Engineer: The binder covers an exposed strand and neighboring proline-rich loops on a TonB C-terminal domain-containing protein from unclassified Gemmatimonadota.

The target sequence is: MRTVAAAALFAVTGCLFGRHRAAREGLPPPPCVGDTAVYTAADSSVSPPRPKLPIAPPQEFAASRMTVEGIVEPDGAVRQSRVVVSGGAAADSQLVAALRQTSFRPAVRHGCAVRFALPVTVSVF

The starting 84-residue minibinder is: QSNGVAKPQLLIVYYKDGEVKLILVTVDKNARLRLYELDEDGNPKLIKSFFVPSFADVVKSKKSSAKSVNKIVDVAEKALKELQ

Structure prediction before any mutation:
């Protein structure tokens, strides 16, 4: 007997085996009060932000790739961004908008959420 | 953080067979590049790991540049193509 619910259960079970996880991650981390610094991958003390849903890529762009850096806030929102590698004005605006629509699990430093500068590349190949 | 998710350098949004894939790319201080596929819950699964000696200083920048990003993406795309 195979159902959609059974398939979903098997997928969840498979994801639990051998995975790595942050310790004590049961609830959303609180923001680090008073810490307004923007962290990056250069900071060894910070675990990365990760999107909660797939990021909707631009529908058309002329380049083989494009990159926008989004600032992931402690609440998981992206409210500031900059274009690092342009895919053209329309595609740049679409990716910026997509990041603003995405909710992230924020970066965590010492058990609380911090701001993080995350480069996001869309690549067609 | 006690469990070994390497620090991200960038997130690649990538199409395969009409499906959007999310690939987290990290480079550690030993110039090892790791590619993780993110599942629906955002959990990373390591799919490839290899040494890239020229990347030893890539992660030191406070701000992403087009050159540093493109260098990482070039290597990551080549590795992703090899996994097909």

Analyst: All structures and binding effects here are predicted, not measured. The binder's first strand pairs with the target's backbone at Pro119, Thr121 and Ser123, while its second helix meets target Arg65 and Phe125.

Engineer: Take that as the working design, and assume P8A, Y15F, E77V and Q84G are introduced. Is binding predicted to drop?

Analyst: Yes, sharply. On the second helix, Val77 still touches target Phe125 but loses glutamate's salt bridge to target Arg65 and hydrogen bond to Ser123. Binder Ala8 and Phe15 lose packing against target prolines, and the pose shifts, so the blame may be shared.

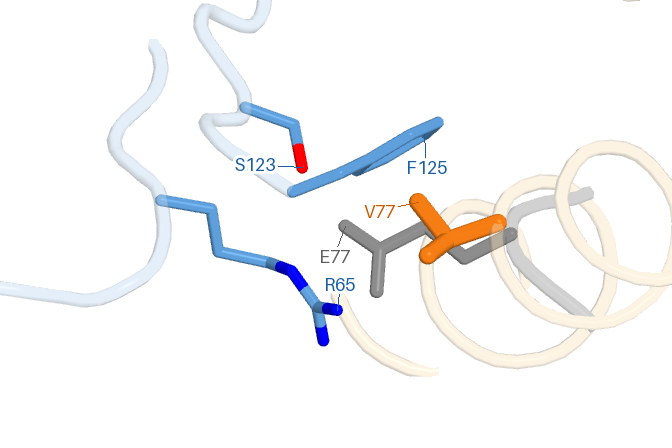
E77V beside target Arg65, Ser123 and Phe125, with the old side chain gray, the new one orange and target residues blue. Here and below, any dashes link polar atoms that lie close in one sampled model; the text goes by what most predictions agree on, which may be fewer bonds.

Engineer: Does I12L leave predicted binding unchanged?

Analyst: Yes, essentially. This first-strand leucine rests more closely on target Thr121, while binder Val13 loses target Ile55, possibly an even trade. Ile12 stays.

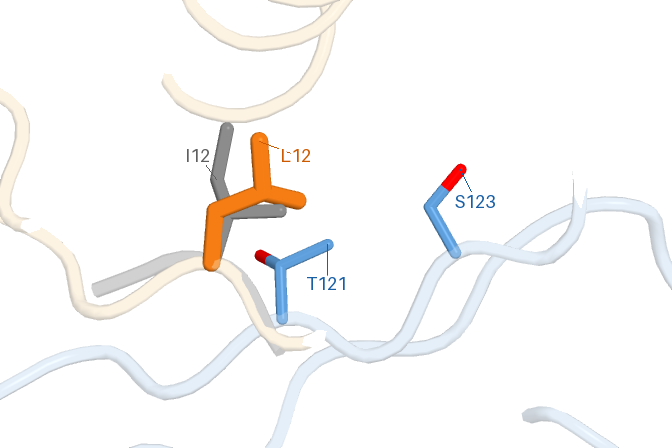
I12L beside target Thr121 and Ser123.

Engineer: Determine whether predicted binding rises after L10K, L22V, K60E and V73Y.

Analyst: No, it falls steeply, with no reliable placement of the binder. Leu10 originally lies against target Pro119, and Val73 against target Arg65 and Thr121. Added charge or bulk may disrupt that packing.

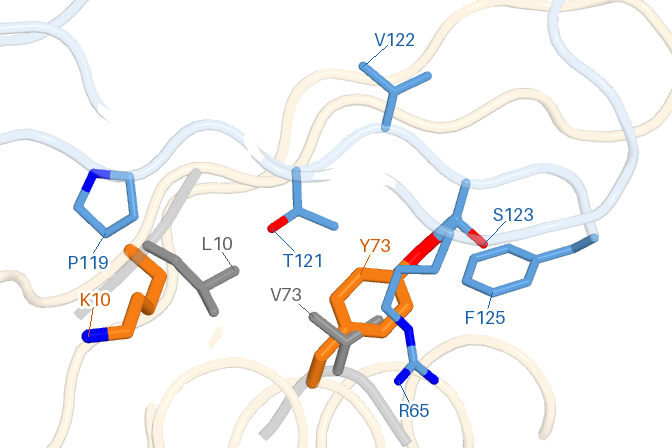
V73Y and L10K with target Arg65, Pro119 and Thr121.

Engineer: If we introduce L10R, Y14L, G42K and D74K, should we expect improvement?

Analyst: No, expect a large decline. The strand pairing slips, with binder Leu14 taking Val13's role opposite target Thr121 and Ser123. Binder Lys74 also replaces a salt bridge to target Arg65 with a like charge.

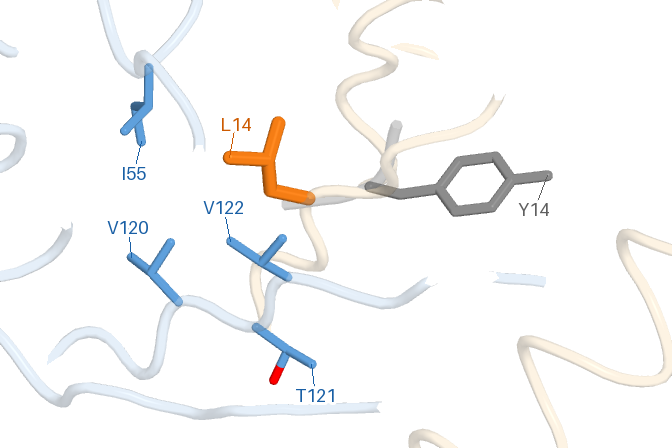
Y14L with target Ile55, Val120, Thr121 and Val122, the old binder overlaid on the new pose.

Engineer: Would N3T, K7H, L11V and E77P make it bind any differently?

Analyst: Yes, far more weakly in the prediction, and its position is uncertain. Proline removes the charge that pairs with target Arg65 and may distort the helix. Binder Val11 might also fall short of target Pro51 and Val120, which leucine reaches.

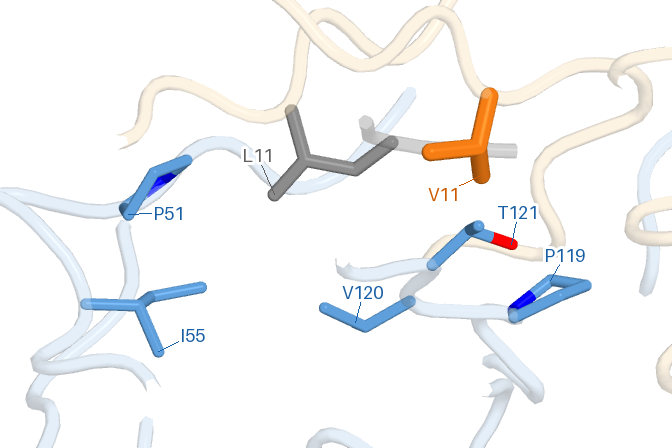
L11V with target Pro51 and Val120, the mutant overlaid on the earlier pose.

Engineer: Assume Q1I, N70G, D74Y and Q84N. Is binding predicted to drop?

Analyst: Yes, greatly, and no dependable complex emerges. The binder's end residues have little target contact to lose, so I suspect the loss of its Asn70 and Asp74 side chains, which both hold target Arg65.

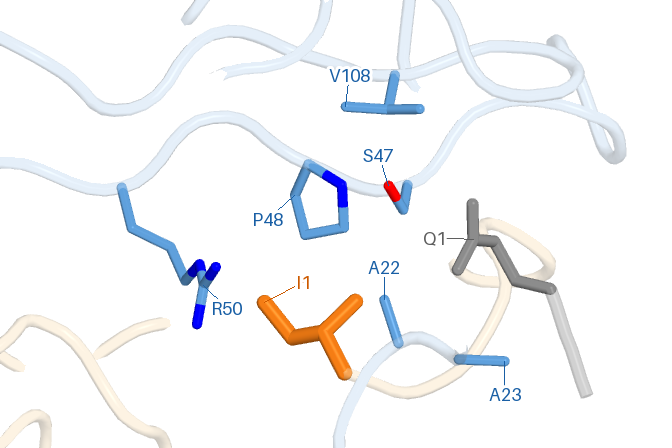
Q1I with target Ser47, Pro48 and Arg50, the mutant overlaid on the earlier pose.

Engineer: Do S64D, A66M, E77W and Q84V leave binding unchanged?

Analyst: No, predicted binding goes far down. The mutant replaces Ser64, which hydrogen-bonds to target Glu69, with a potentially repelling acid, and removes Glu77's bridge to target Arg65. Without a trustworthy pose, these remain tentative explanations.

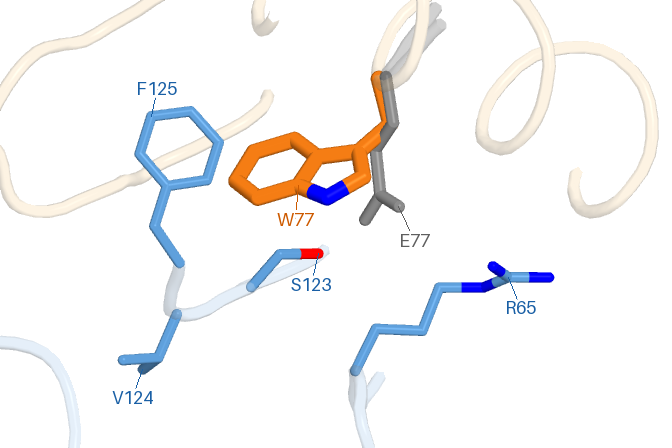
E77W with target Arg65, Ser123 and Phe125.

Engineer: Determine whether binding rises after K7L, L11F, D39I and K63S.

Analyst: No, it is predicted to fall. In a shifted pose, binder Phe11 touches target Thr121, lacking leucine's backbone pairing and its contacts with target Pro51 and Val120. Binder Leu7 loses target Asp43 and Ser44.

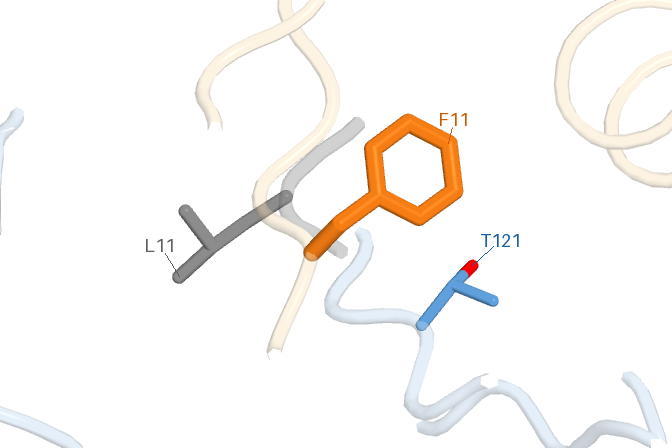
L11F beside target Thr121, the old binder overlaid on the new pose.

Engineer: Should we expect improvement from Q9R?

Analyst: No, expect no meaningful difference. Either first-strand side chain leans on target Ala41, and the added charge finds no evident partner. The starting sequence remains the working design.

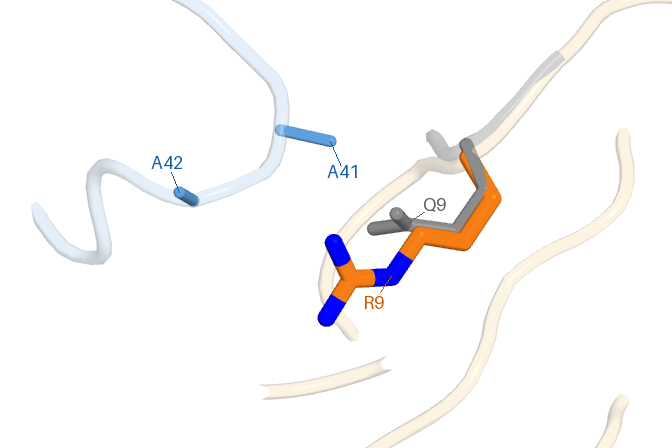
Q9R beside target Ala41 and Ala42.

Engineer: Would L11F, Y14F, L22E and S64N alter binding?

Analyst: Yes, it is predicted to be stronger, and this becomes the working design. Here Phe11 keeps the backbone pairing and extends its packing to target Ile55 and Leu118, a nonpolar patch suited to a ring. Phe14 adds target Ser123, second-strand Glu22 hydrogen-bonds to target Ile55's backbone, and loop residue Asn64 to target Ala117's. L11F also occurs in a losing mutant, so context appears to matter.

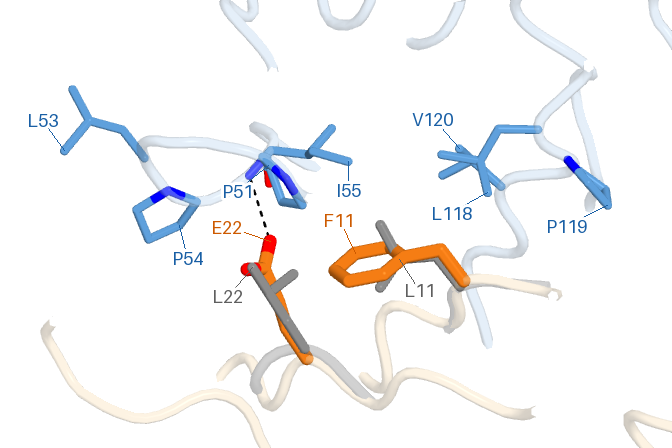
L11F and L22E with target Pro51, Pro54, Ile55 and Leu118.

Engineer: Assume we add L10D, I12M, F14Y and N64D. Is binding predicted to drop?

Analyst: Yes. Binder Asp64 loses asparagine's hydrogen bonds to target Glu69, Arg82 and Ala117, perhaps repelled by the glutamate. Binder Asp10 gains a hydrogen bond to target Thr121, apparently too little compensation.

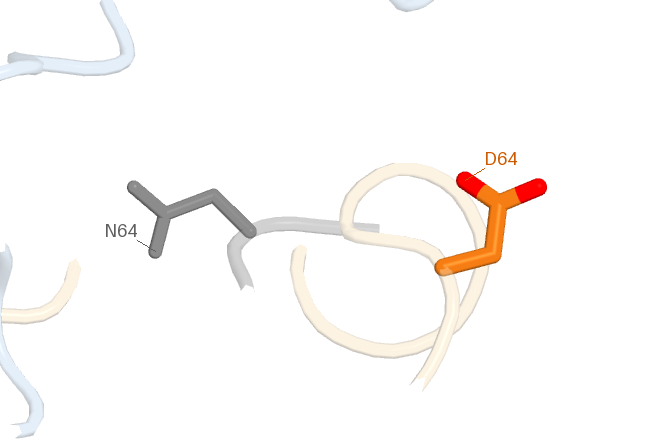
N64D, the old binder overlaid on the new pose, with no target residue near enough to draw.

Engineer: Do F11N, F14S, L24I and E77L leave binding unchanged?

Analyst: No, modelled binding goes down. Binder Asn11 retains the backbone pairing but loses the ring's nonpolar packing, suggesting that side-chain fit matters too. However, Leu77 simultaneously gives up the salt bridge to target Arg65.

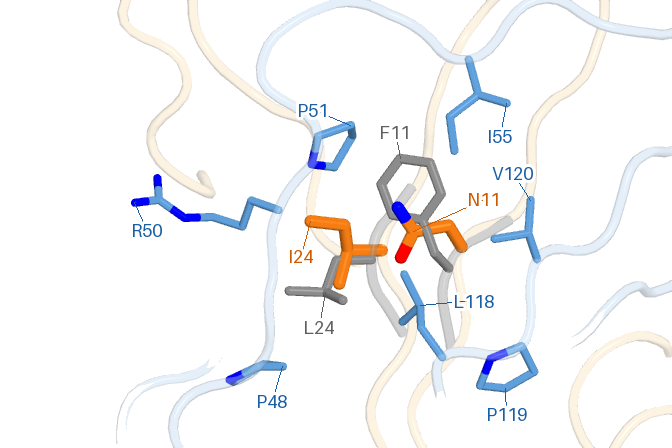
F11N and L24I with target Pro48, Pro51, Ile55 and Leu118.

Engineer: Determine whether binding rises after F11P, Y15I, E22T and V73T.

Analyst: Yes, it is predicted to rise, making this the working design. The pose shifts, and binder Ile15 meets target Pro57, Val122 and Val124 while extending the backbone pairing to Phe125. Its branched side chain generally suits strands. Binder Pro11, lacking an amide hydrogen, loses the bond to target Pro119 but still contacts Pro51 and Leu118. Thr22 preserves the bond to target Ile55, and Thr73 still touches target Arg65. No single change can take the credit.

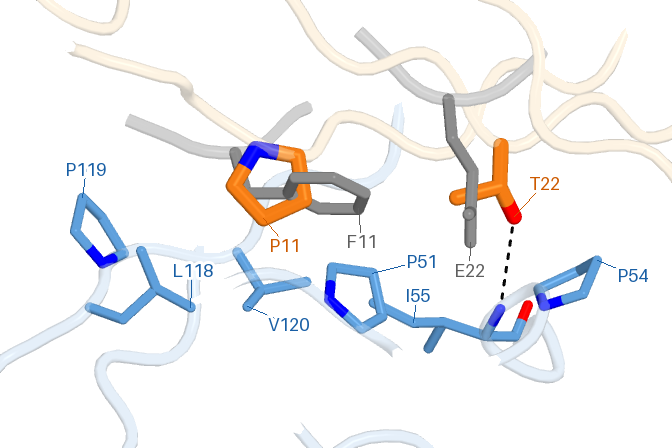
F11P and E22T with target Pro51, Pro54, Ile55 and Leu118.

Engineer: If we introduce P8I, should we expect improvement?

Analyst: Yes, improvement is expected, and it joins the working design. Ile8 only grazes target Ala41, so its own contacts don't explain the gain. Removing proline may free the first strand, letting neighboring Gln9 form its new hydrogen bond to target Pro49's backbone.

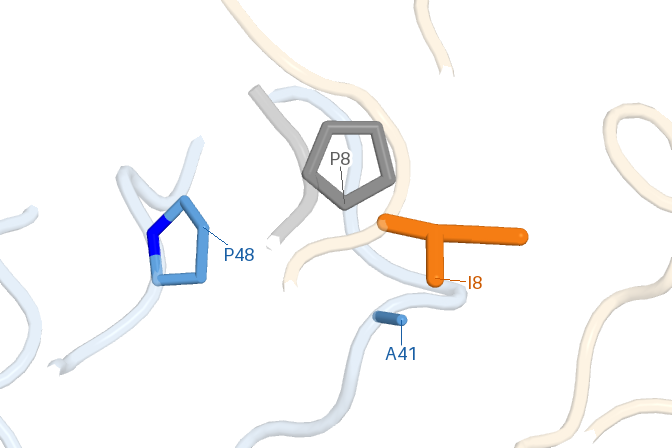
P8I beside target Ala41 and Pro48.

Engineer: Would L38I make it bind any differently?

Analyst: No, predicted binding is about level. This third-strand residue adds target Pro51 and Leu53 to its Pro54 contact, but binder Leu24 loses target Pro51, possibly cancelling the benefit. Leu38 stays.

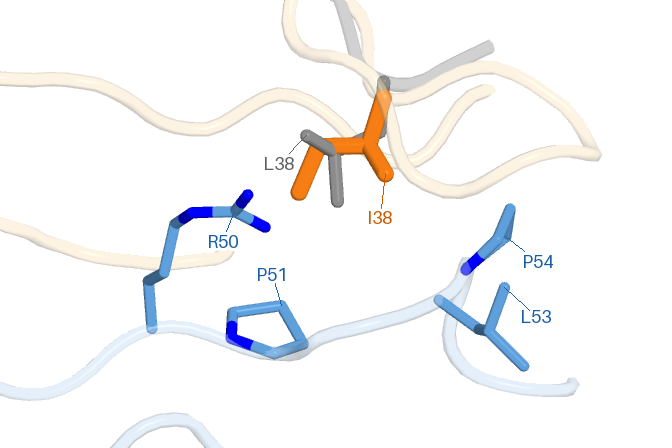
L38I with target Pro51, Leu53 and Pro54.

Engineer: Assume L10I, I12V, F14M and L38W. Is binding predicted to drop?

Analyst: Yes, substantially. Binder Trp38 lies against target Arg50 instead of Pro54, and binder Pro11 loses target Pro51 and Ile55. The bulky ring may pry that loop away, though Ile10 also loosens contact with target Pro119.

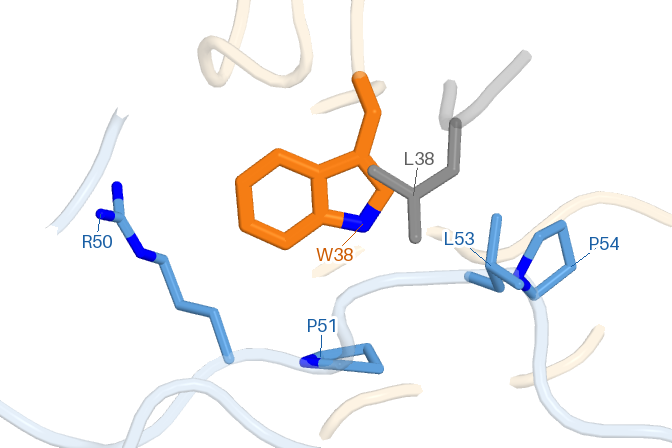
L38W with target Arg50, Pro51, Leu53 and Pro54.

Engineer: Do Q9F, L38F, N64P and N70D leave binding unchanged?

Analyst: No, computed binding falls a long way. Phe9 cannot supply glutamine's hydrogen bond to target Pro49, Phe38 loses target Pro54, and in the shifted pose binder Pro11 and Val13 leave target Ile55. Asp70's new salt bridge to target Arg65 does not rescue the mutant.

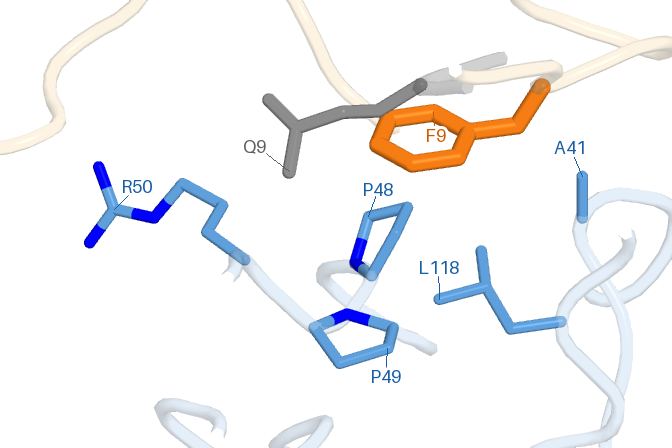
Q9F with target Pro48, Pro49 and Leu118.

Engineer: Which design is best overall?

Analyst: The one carrying P8I, L11P, Y14F, Y15I, L22T, S64N and V73T. It is predicted to bind far better than the start, with a confidently modelled interface.

Its sequence is: QSNGVAKIQLPIVFIKDGEVKTILVTVDKNARLRLYELDEDGNPKLIKSFFVPSFADVVKSKKNSAKSVNKITDVAEKALKELQ

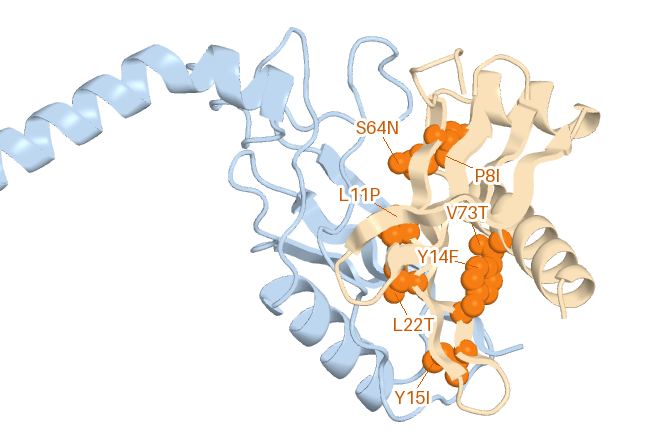
The final complex, target pale blue and binder pale orange, with side chains that differ from the start as orange spheres.

Engineer: What does this target want from a binder?

Analyst: The predictions favor a strand paired with target Thr121, Ser123 and Phe125 and lined with nonpolar side chains. Binder Pro11, Val13 and Ile15 cover the patch around target Ile55, Leu118 and Val122, while Phe14 meets target Phe125. Isoleucine over proline at binder position 8 is the only gain isolated to one change.

Along the target's proline-rich loop, they favor hydrogen-bonding side chains at binder positions 9 and 22, and leucine or isoleucine at 38. On the helix, they favor polar Asn70 and acidic Asp74 and Glu77 around target Arg65.

They disfavor losing those acids, or giving the binder a charge at 10, an aromatic ring at 38 or aspartate at 64, although each warning comes from mutants with several changes.